Design review: a nanobody against a SiaC family protein

The starting design is a 119-residue nanobody that sits across helix, strand and loop residues of its target, a SiaC family regulatory phosphoprotein domain-containing protein from Bacteroidota. Every structure here is modeled, and every verdict on binding is a prediction drawn from it, not a measurement.

Target sequence: MEKVHILPTNKTPEYLLEPKGNIKIKGRAIDESRTGIPEQVMKWIDSYLLNPADSTEVVIALEFLNSFNTIVLTSILKKMTQLIQQRRKLHIKWYYEEDDVDIFDRGEYISTVIDIPIEFIKTENISDC

Starting design: QVQLVESGGGLVQAGGSLRLSCAASGYTLGRLVAGWYRQAPGKERELVAGISLNGRITYYADSVKGRFTISRDNAKNTVYLQMNSLKPEDTAVYYCAATWGFFPDDGYWGQGTQVTVSS

Backbone model:
């Protein structure tokens, strides 16, 4: 299967989806319209889960994340938890800036809902992640 | 600074039971997957059982399914392994681990506790 790179906009995040098990979601997740992007990402994940890498790392580095897109991201990460039933490694890293309580709290919410740990990594500049 | 301390190991006859405990300090286990690994002499360390943050997801190695039960008490920062119907092939050093997911390379590890099952 092929690597997918979805470029960011000022309202939608960058997605890097690699068959080797490197997944990155970065930027601004604030658009509430039907962009088709979440559906594209979910289709890629469905294909990935047919023959996933032994180890999958998901990096979340979001400058902004609203309530609507928190639900979208939760659905994406929940689907990734199927790797556990396939006996494959899953590691989720969540970058946040020290004073951004909202980004941190949304990550904690997601971790609770999916029942899988998220490693929270403090950064001084989330754009550099 | 994170410490995991196992207890409850020992010598037991085949068919017997043991309960292992793992107490954590310096970090809250409730935000990590807790697991029990074992290593027999001359063999690689293997994941025996794992449990998600709130216990909704568990994993067991095929060799221990139906005999071993993992549980956690997040209020006590402790994870347990109930081992029933023990067999000589269960003889190993058992390690508690707290990790970012199931089947990981990274995490916090205890010092190990010996379990010996005599025939």
């Amino acid at each position: 299967m092929e690597k997918v790179h979805i470029l960011p906009t000022n309202k939608t995040p960058e997605y890097l989806l690699e068959p080797k098990g490197n997944i990155k979601i970065k930027g601004r997740a604030i658009d509430e319209s039907r962009t088709g992007i979440p559906e594209q990402v979910m289709k890629w994940i469905d294909s990935y889960l047919l023959n996933p890498a032994d180890s999958t790392e998901v990096v979340i580095a979001l400058e902004f994340l609203n309530s609507f897109n928190t639900i979208v991201l939760t659905s994406i990460l929940k689907k990734m938890t199927q790797l556990i039933q396939q006996r494959r490694k899953l590691h989720i890293k969540w970058y946040y800036e020290e004073d951004d309580v909202d980004i941190f709290d949304r990550g904690e919410y997601i971790s609770t809902v999916i029942d899988i740990p998220i490693e929270f990594i403090k950064t001084e500049n989330i754009s550099d992640c | 600074q994170v410490q995991l301390v196992e207890s409850g190991g020992g010598l037991v006859q085949a068919g017997g039971s043991l309960r292992l405990s793992c107490a954590a300090s310096g970090y809250t286990l409730g935000r990590l997957v807790a697991g029990w690994y074992r290593q027999a002499p001359g063999k690689e360390r293997e994941l025996v059982a794992g449990i998600s943050l709130n216990g909704r997801i568990t994993y067991y190695a095929d060799s221990v399914k139906g005999r071993f039960t993992i549980s956690r008490d997040n209020a006590k920062n402790t994870v347990y392994l109930q081992m029933n119907s023990l067999k000589p092939e269960d003889t190993a050093v058992y390690y508690c681990a707290a990790t970012w997911g199931f089947f990981p390379d990274d995490g916090y590890w205890g010092q190990g506790t010996q379990v010996t099952v005599s025939s």

Numbering is sequential along each chain and follows no antibody scheme. In the binder's CDR2, S52, L53, N54 and R56 all hydrogen-bond to target D115. Binder V33, L53, I57 and F102 cover a nonpolar patch formed by target I84, I116 and P117, while binder Y59, D62, F103 and D105 meet the target's basic R87 and K89. This is the first working design, and each mutant is made from the working design of the moment and compared with it.

The affinity of the V33→I, S52→N, F103→Y mutant probably sinks far below that of the working design. Beforehand, V33 rests on target P117, S52 hydrogen-bonds to target D115, and F103 lies against target R87 and K89. All three replacements are larger, so crowding is plausible, but the mutant has no reliable placement from which to tell.

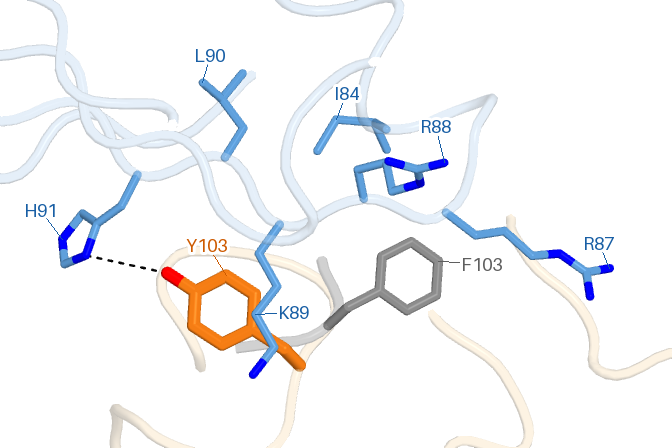
F103→Y beside target I84 and R87 through H91, with the old side chain gray, the new one orange and target residues blue. Only one of the repeated predictions is pictured each time, with dashes for its possible hydrogen bonds; the description keeps to bonds found in a majority of the models.

With R56→Y and I57→D, the nanobody is predicted to be a much looser binder, and it finds no convincing position on the target. Tyrosine cannot reproduce the salt bridge from R56 to target D115, and aspartate brings a charge to where I57 touches target I116. An acid on a nonpolar surface, close to another acid, may be costly, though the two substitutions are not separated.

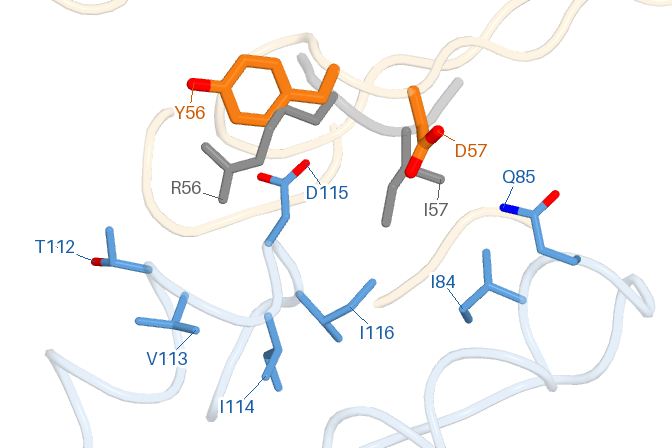
R56→Y and I57→D with target I84, Q85 and T112 through I116.

The N54→R, T99→A mutant probably binds far worse. In the working design, N54 has a backbone hydrogen bond with target D115, while T99 in CDR3 only grazes target P117. A long arginine might disturb the fit of CDR2, but the modeled complex is too uncertain to confirm this.

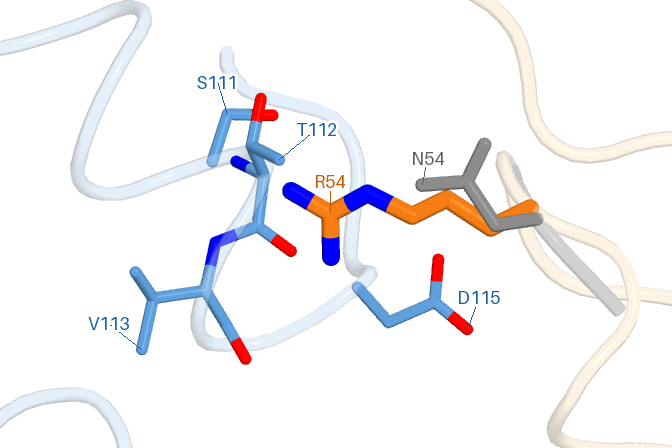
N54→R overlaid on the earlier pose, near target S111, T112, V113 and D115.

The expected consequence of L53→F and F102→L is greatly weakened binding. L53 makes a backbone hydrogen bond with target D115 and nestles against target I116 and P117, and F102 spans target I84 and I116. Both positions stay hydrophobic, yet no dependable binding mode emerges, which suggests that shape matters on this patch.

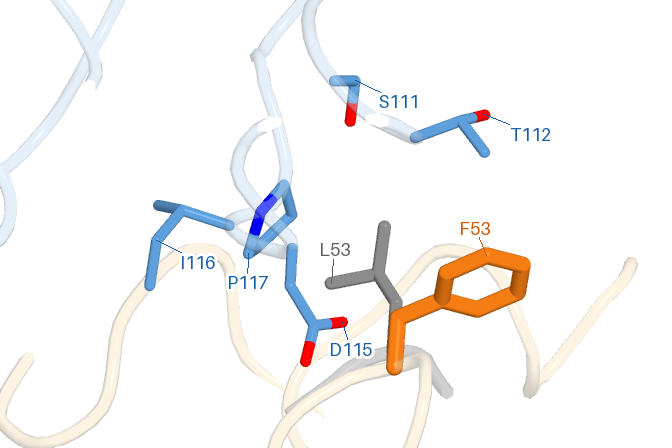
L53→F among target S111, T112, D115, I116 and P117.

The predicted effect of S52→R and N54→V on binding is strongly negative. Both original residues are small, polar and hydrogen-bonded to target D115. Arginine might seem a natural partner for that acid, but it may not fit where serine does, and branched valine may strain the loop. The mutant's own contacts cannot be established.

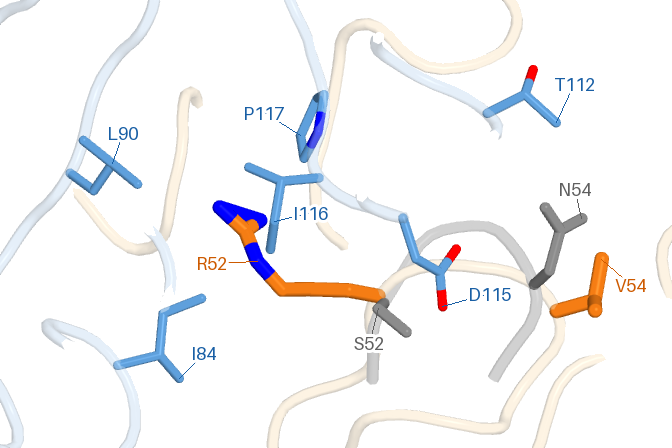
S52→R and N54→V overlaid on the earlier pose, with target T112, D115, I116 and P117.

Much weaker binding is computed for R56→G, W100→Q and D105→E, with no settled orientation on the target. The substitutions remove the arginine that pairs with target D115, take a broad ring off target H91, I118 and E119, and lengthen the acid that pairs with target K89. This mutant alone cannot show which change matters.

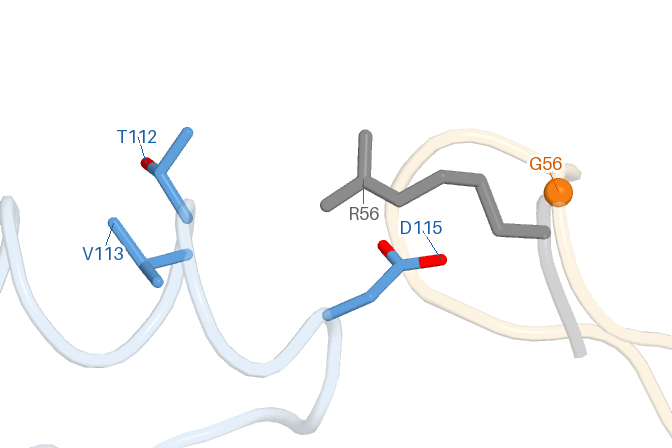
R56→G overlaid on the earlier pose, beside target T112, V113 and D115.

The affinity of the R56→G, F103→E mutant probably rises above that of the working design, and both substitutions are carried forward. G56 gives up the salt bridge to target D115 but keeps the backbone hydrogen bond. Binder N54 now presses on D115 and takes over the arginine's hydrogen bond to the backbone of target T112, while binder L32 reaches target P117.

In CDR3, E103 touches target K89 but not R87, and binder D105 loses its salt bridge to K89. Glycine may let CDR2 settle more closely, although neither substitution is tested alone. The previous mutant's decline is evidently not an inevitable result of losing R56.

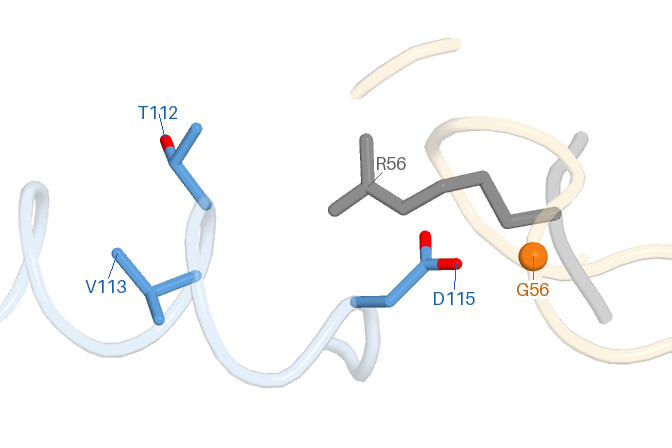
R56→G beside target T112, V113 and D115.

With L29→I, G30→S and E103→F, the nanobody is predicted to be a tighter binder, and all three join the working design. Positions 29 and 30 in CDR1 have no lasting target contact before or after. The restored phenylalanine lies along target R87, R88 and K89, with a backbone hydrogen bond to K89. Binder F102 gains contact with target I116, while the binder's L32, L53 and N54 lose their respective contacts with target P117, D115 and T112. The long carbon stems of the basic residues may suit a ring better than an acid, though the CDR1 substitutions could contribute indirectly.

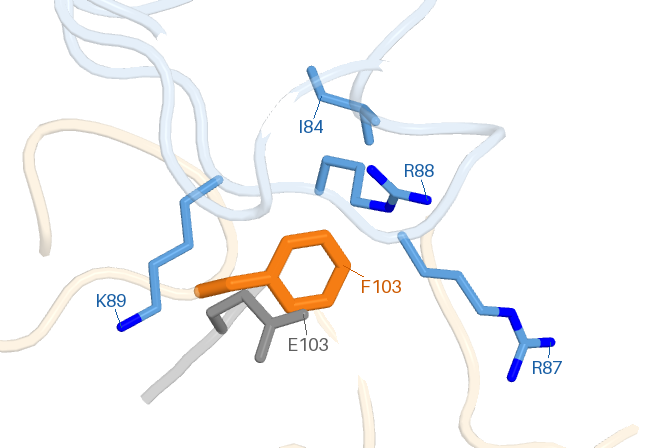
E103→F with target I84, R87, R88 and K89.

The G55→L, Y59→A mutant probably binds far worse and cannot be placed with confidence. Alanine removes the ring that leans on target R87. G55 only brushes target D115, but glycine allows backbone angles that leucine resists, so the shape of CDR2 may suffer too.

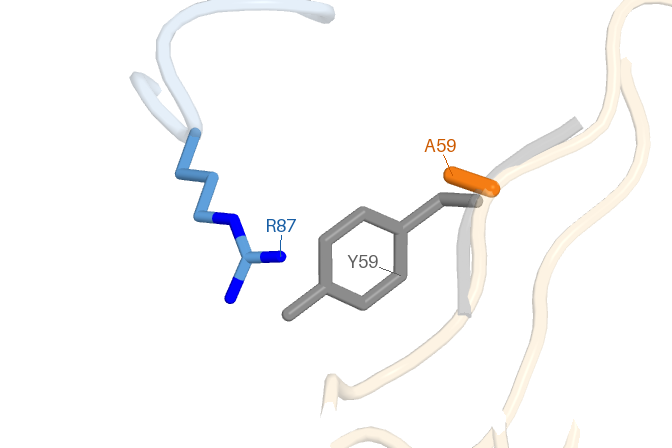
Y59→A overlaid on the earlier pose, beside target R87.

The modeled consequence of I57→V and D106→S is sharply weakened binding. I57 now touches both target I84 and I116, whereas valine, one carbon smaller, reaches only I84. Binder F102 also loses target I116, although binder W100 gains target P117. Position 106 goes from no stable contact to a glancing one with target H91. Thinner coverage of the nonpolar patch may contribute, but these modest shifts do not fully explain so large a drop.

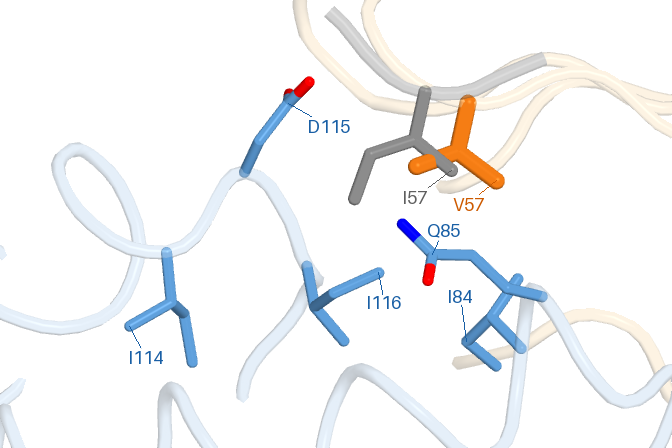
I57→V among target I84, Q85, I114, D115 and I116.

The effect of S52→K and G56→H on binding is predicted to be strongly negative. S52 and G56 both hydrogen-bond to target D115, but the mutant sits differently. K52 pairs with target D100, touches target F64 and hydrogen-bonds to the backbone of target E63, while H56 has no consistent partner. The larger side chains plausibly cannot fit around D115.

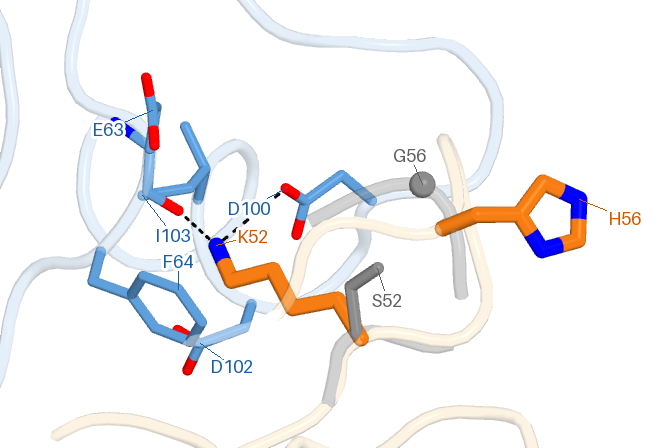
S52→K and G56→H, with the old binder overlaid on the new pose near target E63, F64 and D100.

Far weaker binding is computed for L32→I, F102→H and F103→D, and no trustworthy complex results. L32 only skims target P117, but F102 covers target I84 and I116, and F103 lines target R87 through K89. Making both phenylalanines polar probably sacrifices hydrophobic packing. An earlier working design carries an acid at 103, so charge there is unlikely to be the whole cause.

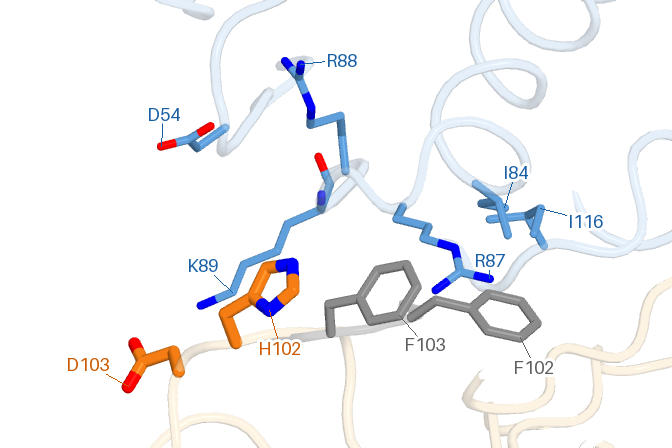
F102→H and F103→D overlaid on the earlier pose, with target I84, R87, R88, K89 and I116.

The affinity of the W100→P, P104→E mutant probably climbs above that of the working design, and both substitutions are kept. Tryptophan's packing on target H91 and E119 gives way to a light touch of proline on target P117, and position 104 loses its faint contact with target K89.

The new contacts appear in CDR2: L53 regains target D115, I57 meets target T81, and T58 forms a backbone hydrogen bond with target Q85. Binder I57 and F102 both leave target I116, so those contacts are not indispensable. Relocating a proline may reshape CDR3 and let the nanobody seat better, but the credit belongs to the pair.

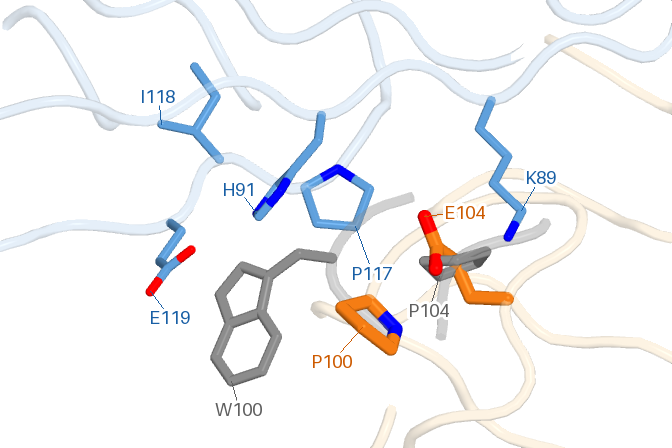
W100→P and P104→E with target K89, H91, P117, I118 and E119.

With R31→H and G55→A, the nanobody is expected to be a much looser binder. R31, salt-bridged to target E108 at the start, hydrogen-bonds to target S111 in the working design. The shorter histidine loses that bond and merely grazes target P117. Alanine brushes target D115 as glycine does, so any cost at 55 may lie in backbone strain.

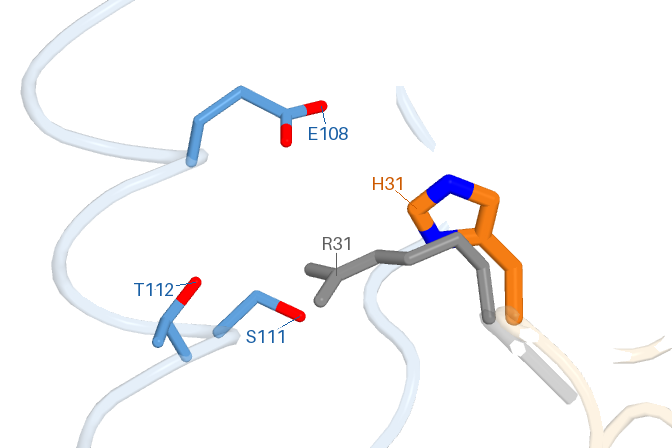
R31→H near target E108, S111 and T112.

The L32→D, G55→F, Y59→T mutant probably binds far worse. Threonine is likely too short to replace Y59, which both rests on and hydrogen-bonds to target R87. The other substitutions put a charge near target P117 and a bulky ring near target D115, where contact was light. Without a credible model of the complex, the cause remains open.

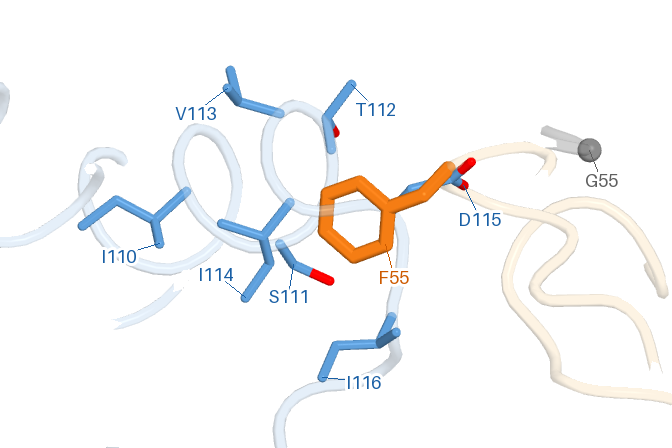
G55→F overlaid on the earlier pose, along target I110 through I116.

The best design overall carries L29→I, G30→S, R56→G, W100→P and P104→E, with position 103 back to phenylalanine. It is predicted to bind far better than the start, and its interface is modeled with confidence.

Final design: QVQLVESGGGLVQAGGSLRLSCAASGYTISRLVAGWYRQAPGKERELVAGISLNGGITYYADSVKGRFTISRDNAKNTVYLQMNSLKPEDTAVYYCAATPGFFEDDGYWGQGTQVTVSS

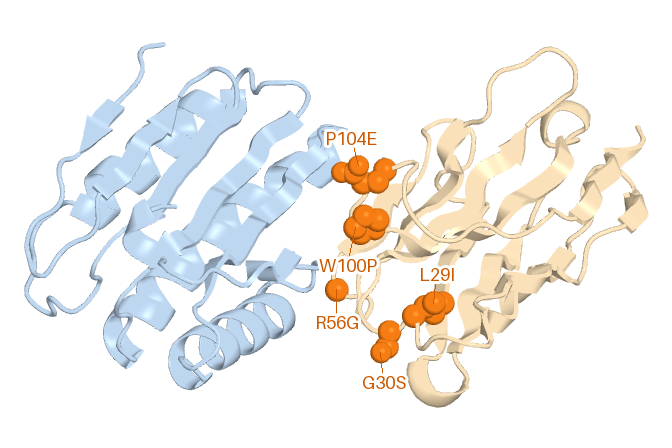
The whole final complex, with the target pale blue, the binder pale orange and side chains that differ from the start as orange spheres.

The predictions favor a compact CDR2 that holds target D115 through binder S52 and through backbone hydrogen bonds involving L53, N54 and G56. They favor hydrophobic side chains around that center, with binder V33 and L53 on target P117, L53 also on target I116, and binder I57 and F102 on target I84. The target's basic stretch around R87 is best served by the binder's aromatic Y59 and F103, while binder R31 and T58 add hydrogen bonds to target S111 and Q85. Neither a salt bridge from binder position 56 nor a large ring at 100 appears necessary.

The changes to avoid in the binder are added bulk at 52 through 55, a shorter or acidic residue at 57, and loss of the rings at 59 and 102. Each of these is tested only alongside other substitutions, so the cautions describe predicted trends and do not settle the role of any single residue.